Our target is a polyketide cyclase from the Pseudonocardiaceae, or possibly one domain of it.

Target sequence: MPTYTRSITLKAGADRVFNYLSDVGNLPEYFDRLDSARPVGGQANPDAVQVSADVNGKEVAGEAWFRVDRTANRVEWGSEDDSDYRGRLDVTAQQDRSLVRLELTTPHGGDEVEQGLDATLDHVRRILETDGAGD

Starting binder, a 119-residue nanobody: QVQLQESGGGLVQPGGSLRLSCAASGFTDTSDYSSWVRQAPGEGREWVSTISWSGRSTYYADSVKGRFTIARDNVKNTLYLLMDSLKSDDTAVYYCARHLSDLLPLKYWGQGTQVTVSS

Computed backbone of the complex, before any changes:
Amino acid sequence: MPTYTRSITLKAGADRVFNYLSDVGNLPEYFDRLDSARPVGGQANPDAVQVSADVNGKEVAGEAWFRVDRTANRVEWGSEDDSDYRGRLDVTAQQDRSLVRLELTTPHGGDEVEQGLDATLDHVRRILETDGAGD
Amino acid sequence: QVQLQESGGGLVQPGGSLRLSCAASGFTDTSDYSSWVRQAPGEGREWVSTISWSGRSTYYADSVKGRFTIARDNVKNTLYLLMDSLKSDDTAVYYCARHLSDLLPLKYWGQGTQVTVSS
Repeated sequence: MPTYTRSITLKAGADRVFNYLSDVGNLPEYFDRLDSARPVGGQANPDAVQVSADVNGKEVAGEAWFRVDRTANRVEWGSEDDSDYRGRLDVTAQQDRSLVRLELTTPHGGDEVEQGLDATLDHVRRILETDGAGD
Repeated sequence: QVQLQESGGGLVQPGGSLRLSCAASGFTDTSDYSSWVRQAPGEGREWVSTISWSGRSTYYADSVKGRFTIARDNVKNTLYLLMDSLKSDDTAVYYCARHLSDLLPLKYWGQGTQVTVSS
């Protein structure tokens, strides 16, 4: 099953970058086509996140799992409905910069998957690389 | 109203052919991946085929490769599955699904159409 990987380097500290990207409430700001994301975890699925997209004024909701590993500075996600579909994001400190690596493993590759990864990383750069305090 | 509606299922003899259609209504954005997924009685869902929004990339499960063809018509907002050389193992409810995100497995599901391959 193919894995697609893209990465960028940001002028931002790794802790700040990881804290932003690992906050489920921020997913709609950098994941394309997502209107909302919020934790809904219970005893059976503590990592469960409800996500939604808007389709012509109609909210379409689904459930994903979203896992944060603060030791590895890693976020992973997927869905119980599609166990072969999996995403991963890693943040690595590089002096005064951060490397953000985004991976998607999917049996349903396409000519647009890599473009989607690039678009996501462009959103991340726009949000985090500006001087944060003023913009 | 947003909807995916499959049609074209039915009863067919082994070796026969069917064409499934999936009409989308209420979608204003056609830049989604689309898939066919099937479910036989008592089994989980089995992915069959995926097509990119442009139609340039197609993917098939090994069990249907060479026998099934996925296509889309973005003007009619319709997804097709052309099934040739049908076998009894192809008996299932066939669903179309529209992928709503590139990075999360969020899908809009259709209603399903029954395909029965019986001698």

The site on the target combines strands bearing V51, V60 and W77, a helix bearing E112 and L117, and loops bearing F31, R33, Y85 and H108. The binder's CDR3 loop lies against the hydrophobic residues, while CDR1 reaches target R33 and CDR2 sits by target H108 and E112. Every structure and outcome here is computed by a prediction model, not measured.

## Mutant 1: L104F

With L104F, predicted affinity is higher than for the starting design. This CDR3 leucine rests against target F31, L34, V51 and W77. Phenylalanine keeps those neighbours, reaches L27, V49 and A64 too, and adds a backbone hydrogen bond to target Y85. The ring probably fills the hydrophobic pocket more completely. This mutant becomes the incumbent, the best design so far, on which we build.

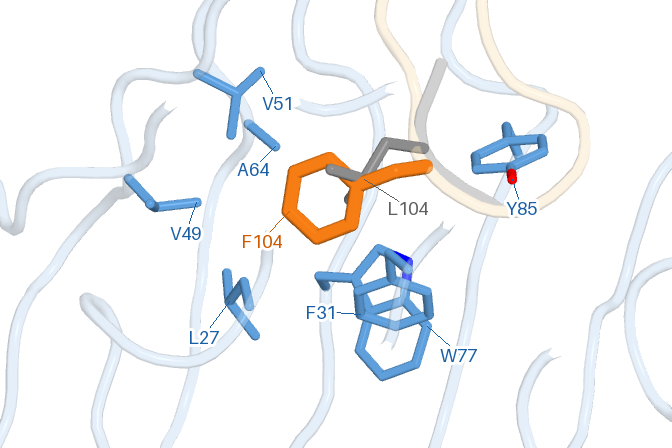
L104F, with the old side chain gray, the new one orange, and target residues including F31, V51 and W77 blue. Only one of the repeated predictions is pictured each time, with dashes for its possible hydrogen bonds; a bond that most other predictions lack is treated as absent in the text.

## Mutant 2: F104L/K107F

For F104L/K107F, the modelled strength of binding shrinks sharply. Leucine gives up the ring's extra reach, and binder position 107 trades a salt bridge with target D82 for a glancing contact with V60. Either loss may contribute, and we keep the incumbent.

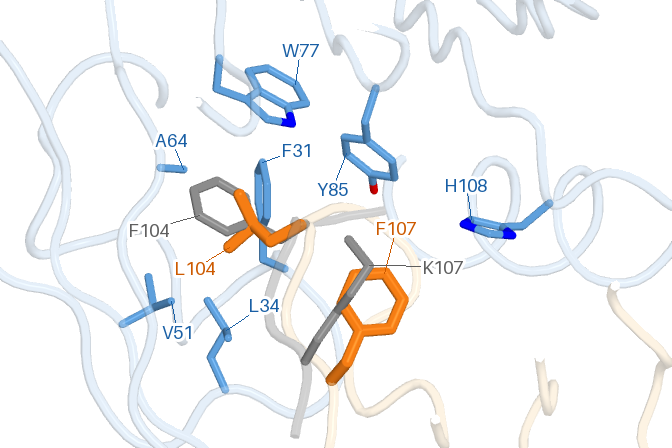
F104L/K107F, with target F31, W77, Y85 and H108.

## Mutant 3: H99L/S101N

H99L/S101N is predicted to leave the nanobody less able to bind. In CDR3, leucine still leans on target H108, and asparagine gains a hydrogen bond to the backbone of target D32. The contacts don't explain the decline, and neither substitution stays.

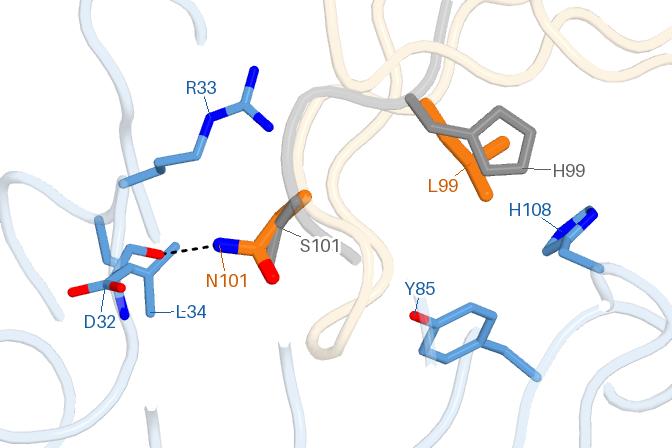
H99L/S101N, with target D32, R33 and H108.

## Mutant 4: D32K/Y108S

According to the prediction, D32K/Y108S makes the binder worse at holding the target. In CDR1, a salt bridge to target R33 becomes a meeting of positive charges. In CDR3, serine loses the tyrosine's hydrogen bond to target K58 and most of its packing. Both look costly, and both are dropped.

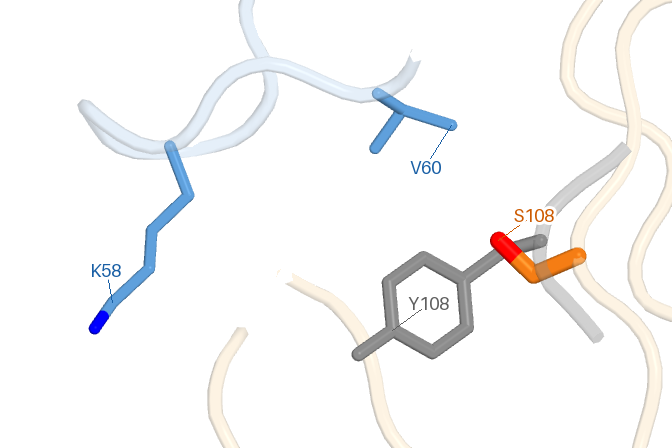
Y108S, beside target K58 and V60.

## Mutant 5: L100I/F104L

We would expect L100I/F104L to bind far more weakly than the incumbent. Binder L100 normally touches target V55 and V60, and F104 fills the pocket. The model cannot place this mutant reliably, so we have no new contacts to inspect, though our first mutant makes the missing ring a suspect.

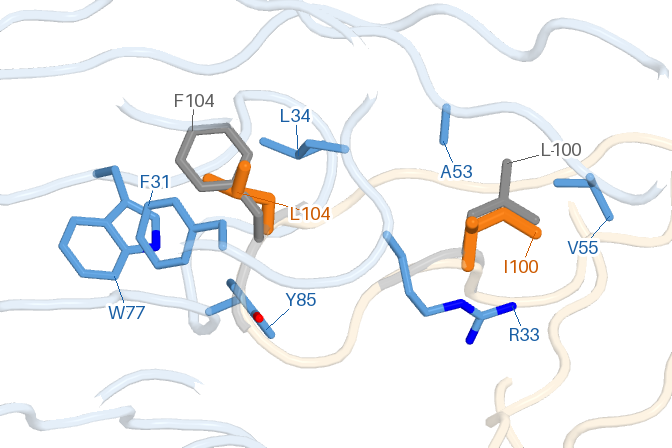
L100I/F104L, with target F31, R33, V55 and W77.

## Mutant 6: L100E/Y108R

With L100E/Y108R, predicted affinity is far lower, and no dependable binding arrangement emerges. Both original CDR3 residues lie against target V60. Charges plausibly suit that nonpolar patch poorly, and arginine may also repel target K58. The incumbent stands.

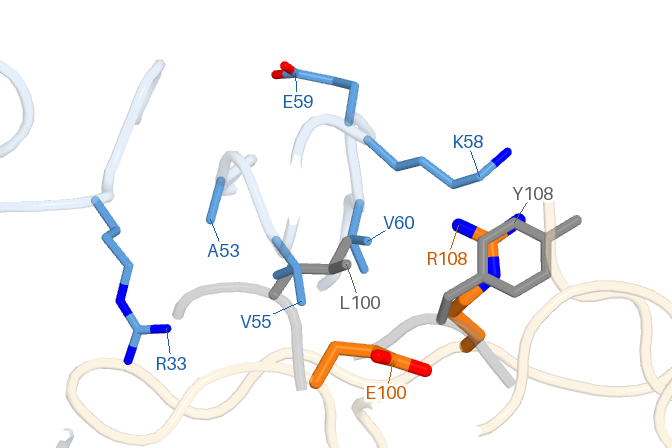
L100E/Y108R, with target V55, K58 and V60.

## Mutant 7: L106Q

For L106Q, computed binding strength falls steeply. This CDR3 leucine lies across target strand residues V51, S52, A53 and A61. Of these, glutamine keeps only V51, although it hydrogen-bonds to the backbone of V60. Binder Y108 also loses hold of target K58. A new polar bond apparently cannot repay the lost packing, so leucine stays.

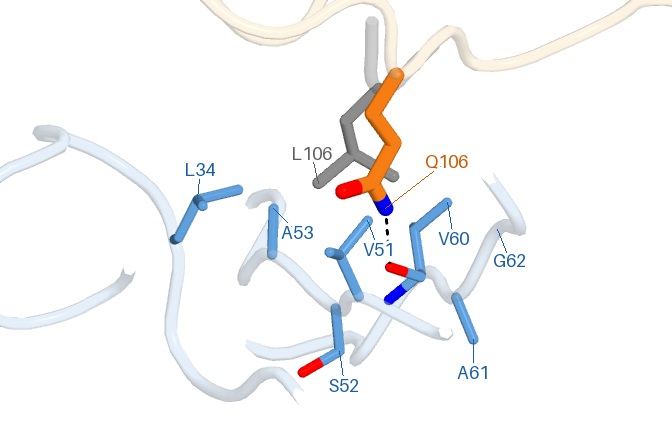
L106Q, among target V51, S52, A53, V60 and A61.

## Mutant 8: T28Y/S52Y/L100I/D102P

T28Y/S52Y/L100I/D102P is predicted to leave the nanobody better able to bind. In CDR2, serine only grazes target E112, whereas tyrosine packs against E112 and H108 and hydrogen-bonds to the latter's backbone. Binder position 28 stays against target N56, and isoleucine packs against target R33 and V55 rather than V55 and V60. Proline gives up a backbone hydrogen bond to target Y85, but may stiffen CDR3. This comparison cannot divide the credit, and all four substitutions enter the new incumbent.

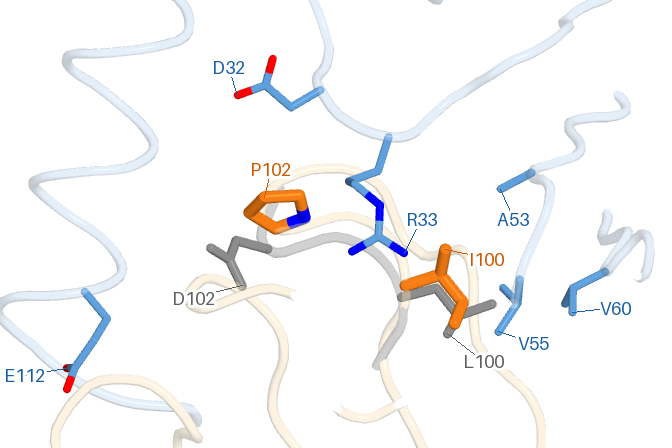
L100I/D102P, with target D32, R33, V55 and V60.

## Mutant 9: Y33W/K107G

According to the prediction, Y33W/K107G makes the binder better at holding the target. Where the CDR1 tyrosine touches target H108, the larger tryptophan spans H108, E112 and V113. Glycine surrenders the lysine's bonds to target S79 and D81. The whole binder shifts, and its S35 now hydrogen-bonds to target H108 and the backbone of P107. Broader packing, a freer CDR3 or both could be responsible. We carry both substitutions forward.

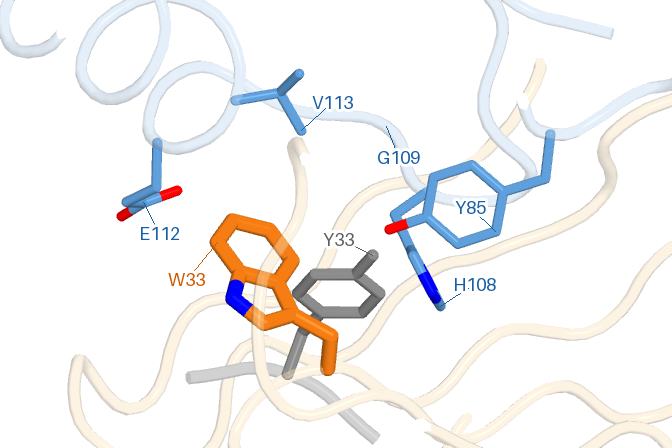
Y33W, beside target H108, E112 and V113.

## Mutant 10: D29Y/W33Y/S35D/Y59D

We would expect D29Y/W33Y/S35D/Y59D to bind far more weakly than our new incumbent. Binder Y29 gains packing against target V55, but Y33 retains only target E112, and D35 loses the bond to target P107. In CDR2, Y59 had covered target G109 through E112; aspartate keeps G110 and sits near the acidic D111. Lost packing and repulsion probably outweigh the gains.

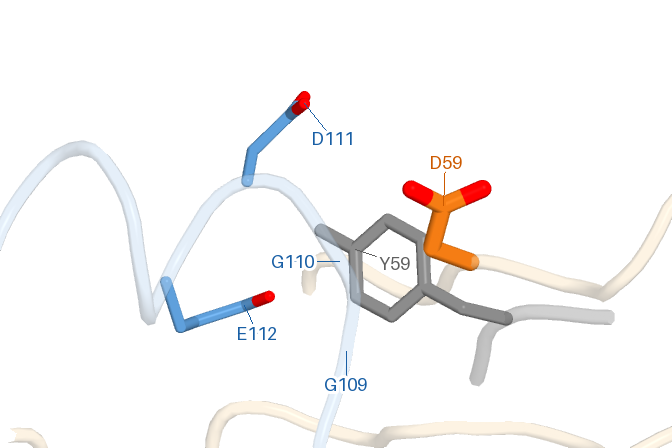
Y59D, beside target G109, G110, D111 and E112.

## Mutant 11: S34Y/T50I/Y52V/S57D

With S34Y/T50I/Y52V/S57D, predicted affinity is much lower. The binder shifts, and its positions 52 and 57 both let go of target E112. Isoleucine meets target P107 in place of the threonine's H108 and G109, while binder Y34 finds no stable partner. A disrupted CDR2 grip seems likely, though we cannot single out a substitution. None is kept.

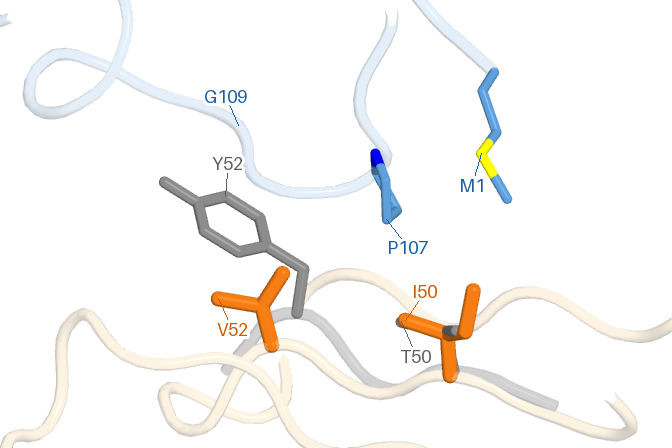
T50I/Y52V, with the old binder laid onto the new pose, near target M1, P107 and G109.

## Mutant 12: S57D

For S57D alone, modelled binding strength drops sharply, and the binder's placement becomes uncertain. The serine hydrogen-bonds to target E112. Aspartate replaces that donor with a negative charge, which E112 presumably repels. We keep serine.

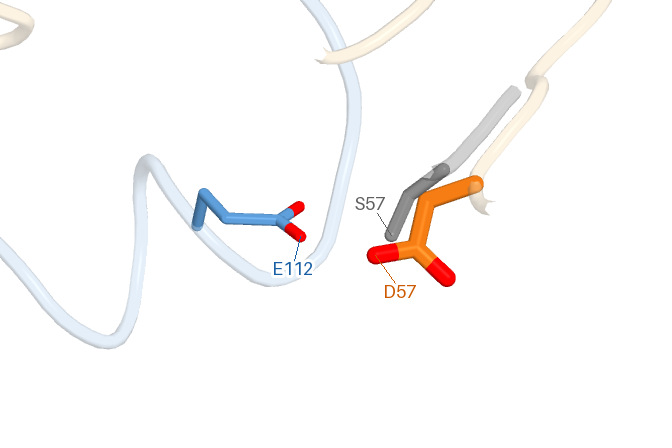
S57D, with target E112.

## Mutant 13: Y52L/Y59K

Y52L/Y59K is predicted to leave the nanobody far less able to bind, with no trustworthy pose. Both CDR2 tyrosines lie against target E112, and Y59 also hydrogen-bonds to it. Lysine might seem suited to this acidic patch, but its charge apparently cannot make up for removing both rings.

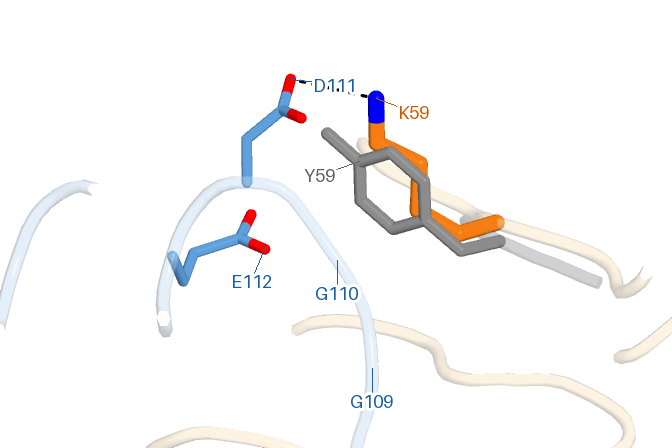
Y59K, with target G109 through E112.

## Mutant 14: Y59S/S101E/P102T/P105A

According to the prediction, Y59S/S101E/P102T/P105A makes the binder much worse at holding the target. Besides removing the Y59 ring, it alters binder S101 and P102, whose backbones bond to target Y85, and binder P105, which rests on target G78, S79 and Y85. Losing the prolines may loosen CDR3, but the modelled complex is too uncertain to tell.

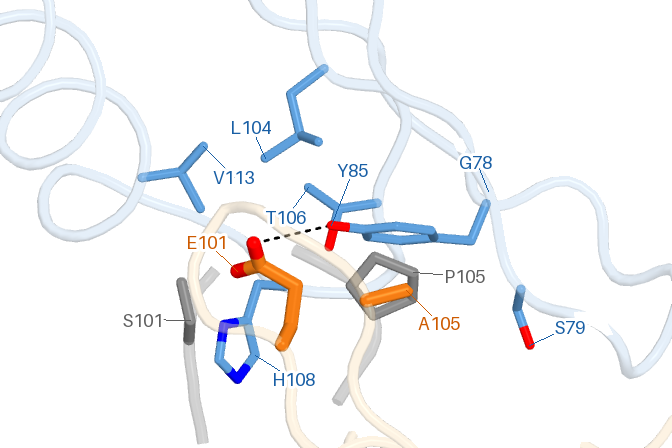
S101E/P105A, with target G78, S79 and Y85.

## Mutant 15: D29F/F104L

We would expect D29F/F104L to bind much more weakly than the incumbent. Binder position 29 only skims the target before and after. Leucine at 104 picks up target R33 but loses V51, A64 and W77, and the salt bridge from binder D32 to target R33 disappears. An underfilled pocket is again plausible, though D29F may contribute.

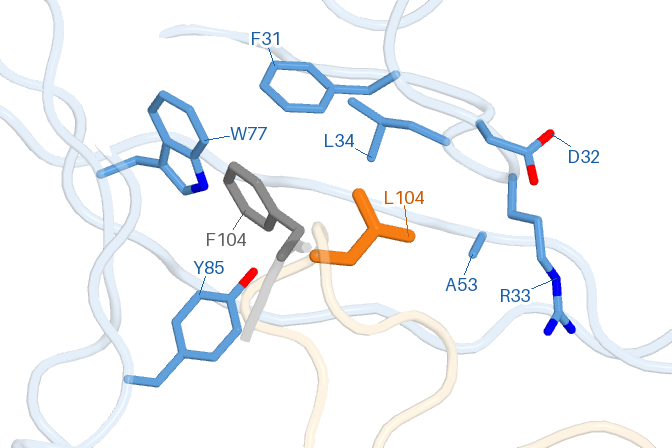
F104L, with target F31, R33, L34 and W77.

## Mutant 16: A97H/I100D/S101K/L103H

With A97H/I100D/S101K/L103H, predicted affinity is far lower, and the model finds no convincing placement. In the incumbent, A97 touches target P107, I100 and S101 meet target R33, and L103 nestles among target F31, L117 and T120. Histidines may fit those nonpolar spots poorly, and lysine may repel R33, but we cannot separate the effects.

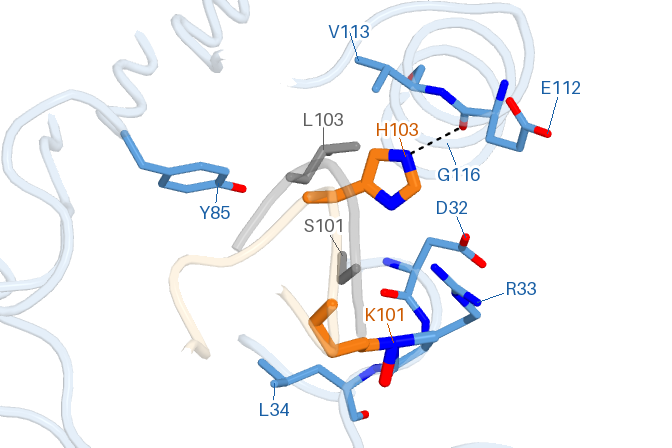
S101K/L103H, with target R33, Y85, V113 and G116.

## Mutant 17: Y52S

For Y52S, computed binding strength shrinks greatly. Tyrosine packs against target E112, which serine scarcely reaches. Elsewhere, contacts around target P107 rearrange, and binder F27 loses target K58. This lone substitution suggests that the ring helps seat the wider interface, so tyrosine stays.

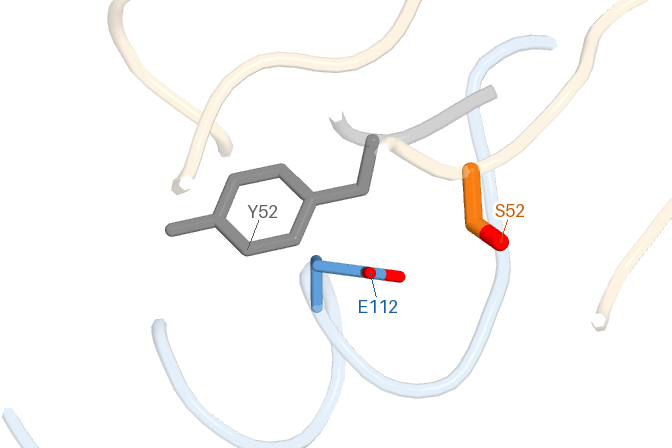
Y52S, beside target E112.

## What this target wants

The best design overall is mutant 9, which carries T28Y/Y33W/S52Y/L100I/D102P/L104F/K107G. It is predicted to bind far better than the start, with a confidently modelled interface.

Final sequence: QVQLQESGGGLVQPGGSLRLSCAASGFYDTSDWSSWVRQAPGEGREWVSTIYWSGRSTYYADSVKGRFTIARDNVKNTLYLLMDSLKSDDTAVYYCARHISPLFPLGYWGQGTQVTVSS

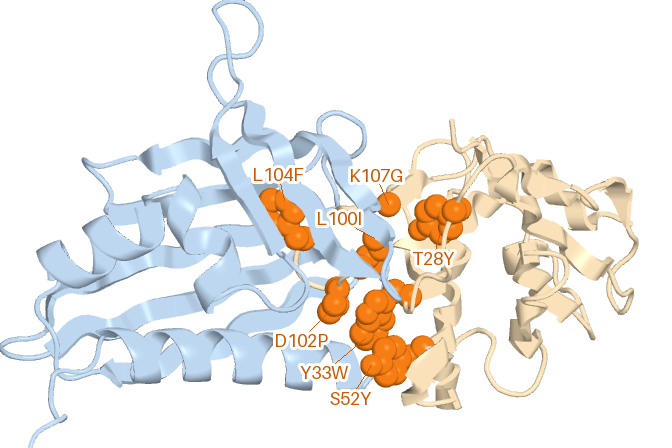
The final complex, with the target pale blue, the binder pale orange, and side chains that differ from the start as orange spheres.

The predictions favor a hydrophobic CDR3, with phenylalanine at 104 in the pocket around target F31, V51 and W77, and leucine at 106 against the strands. In CDR2 they favor tyrosine at 52 and a neutral hydrogen-bond donor, serine, at 57, both meeting target E112. Single substitutions support each of these choices.

With less certainty, because the substitutions come in groups, they favor broad aromatics at binder 33 and 59, nonpolar side chains at 100 and 103, prolines at 102 and 105, and an acid at 32 facing target R33. They disfavor shrinking the aromatic anchors, putting polar groups on the hydrophobic patches, and bringing like charges together, especially acids near target D111 and E112.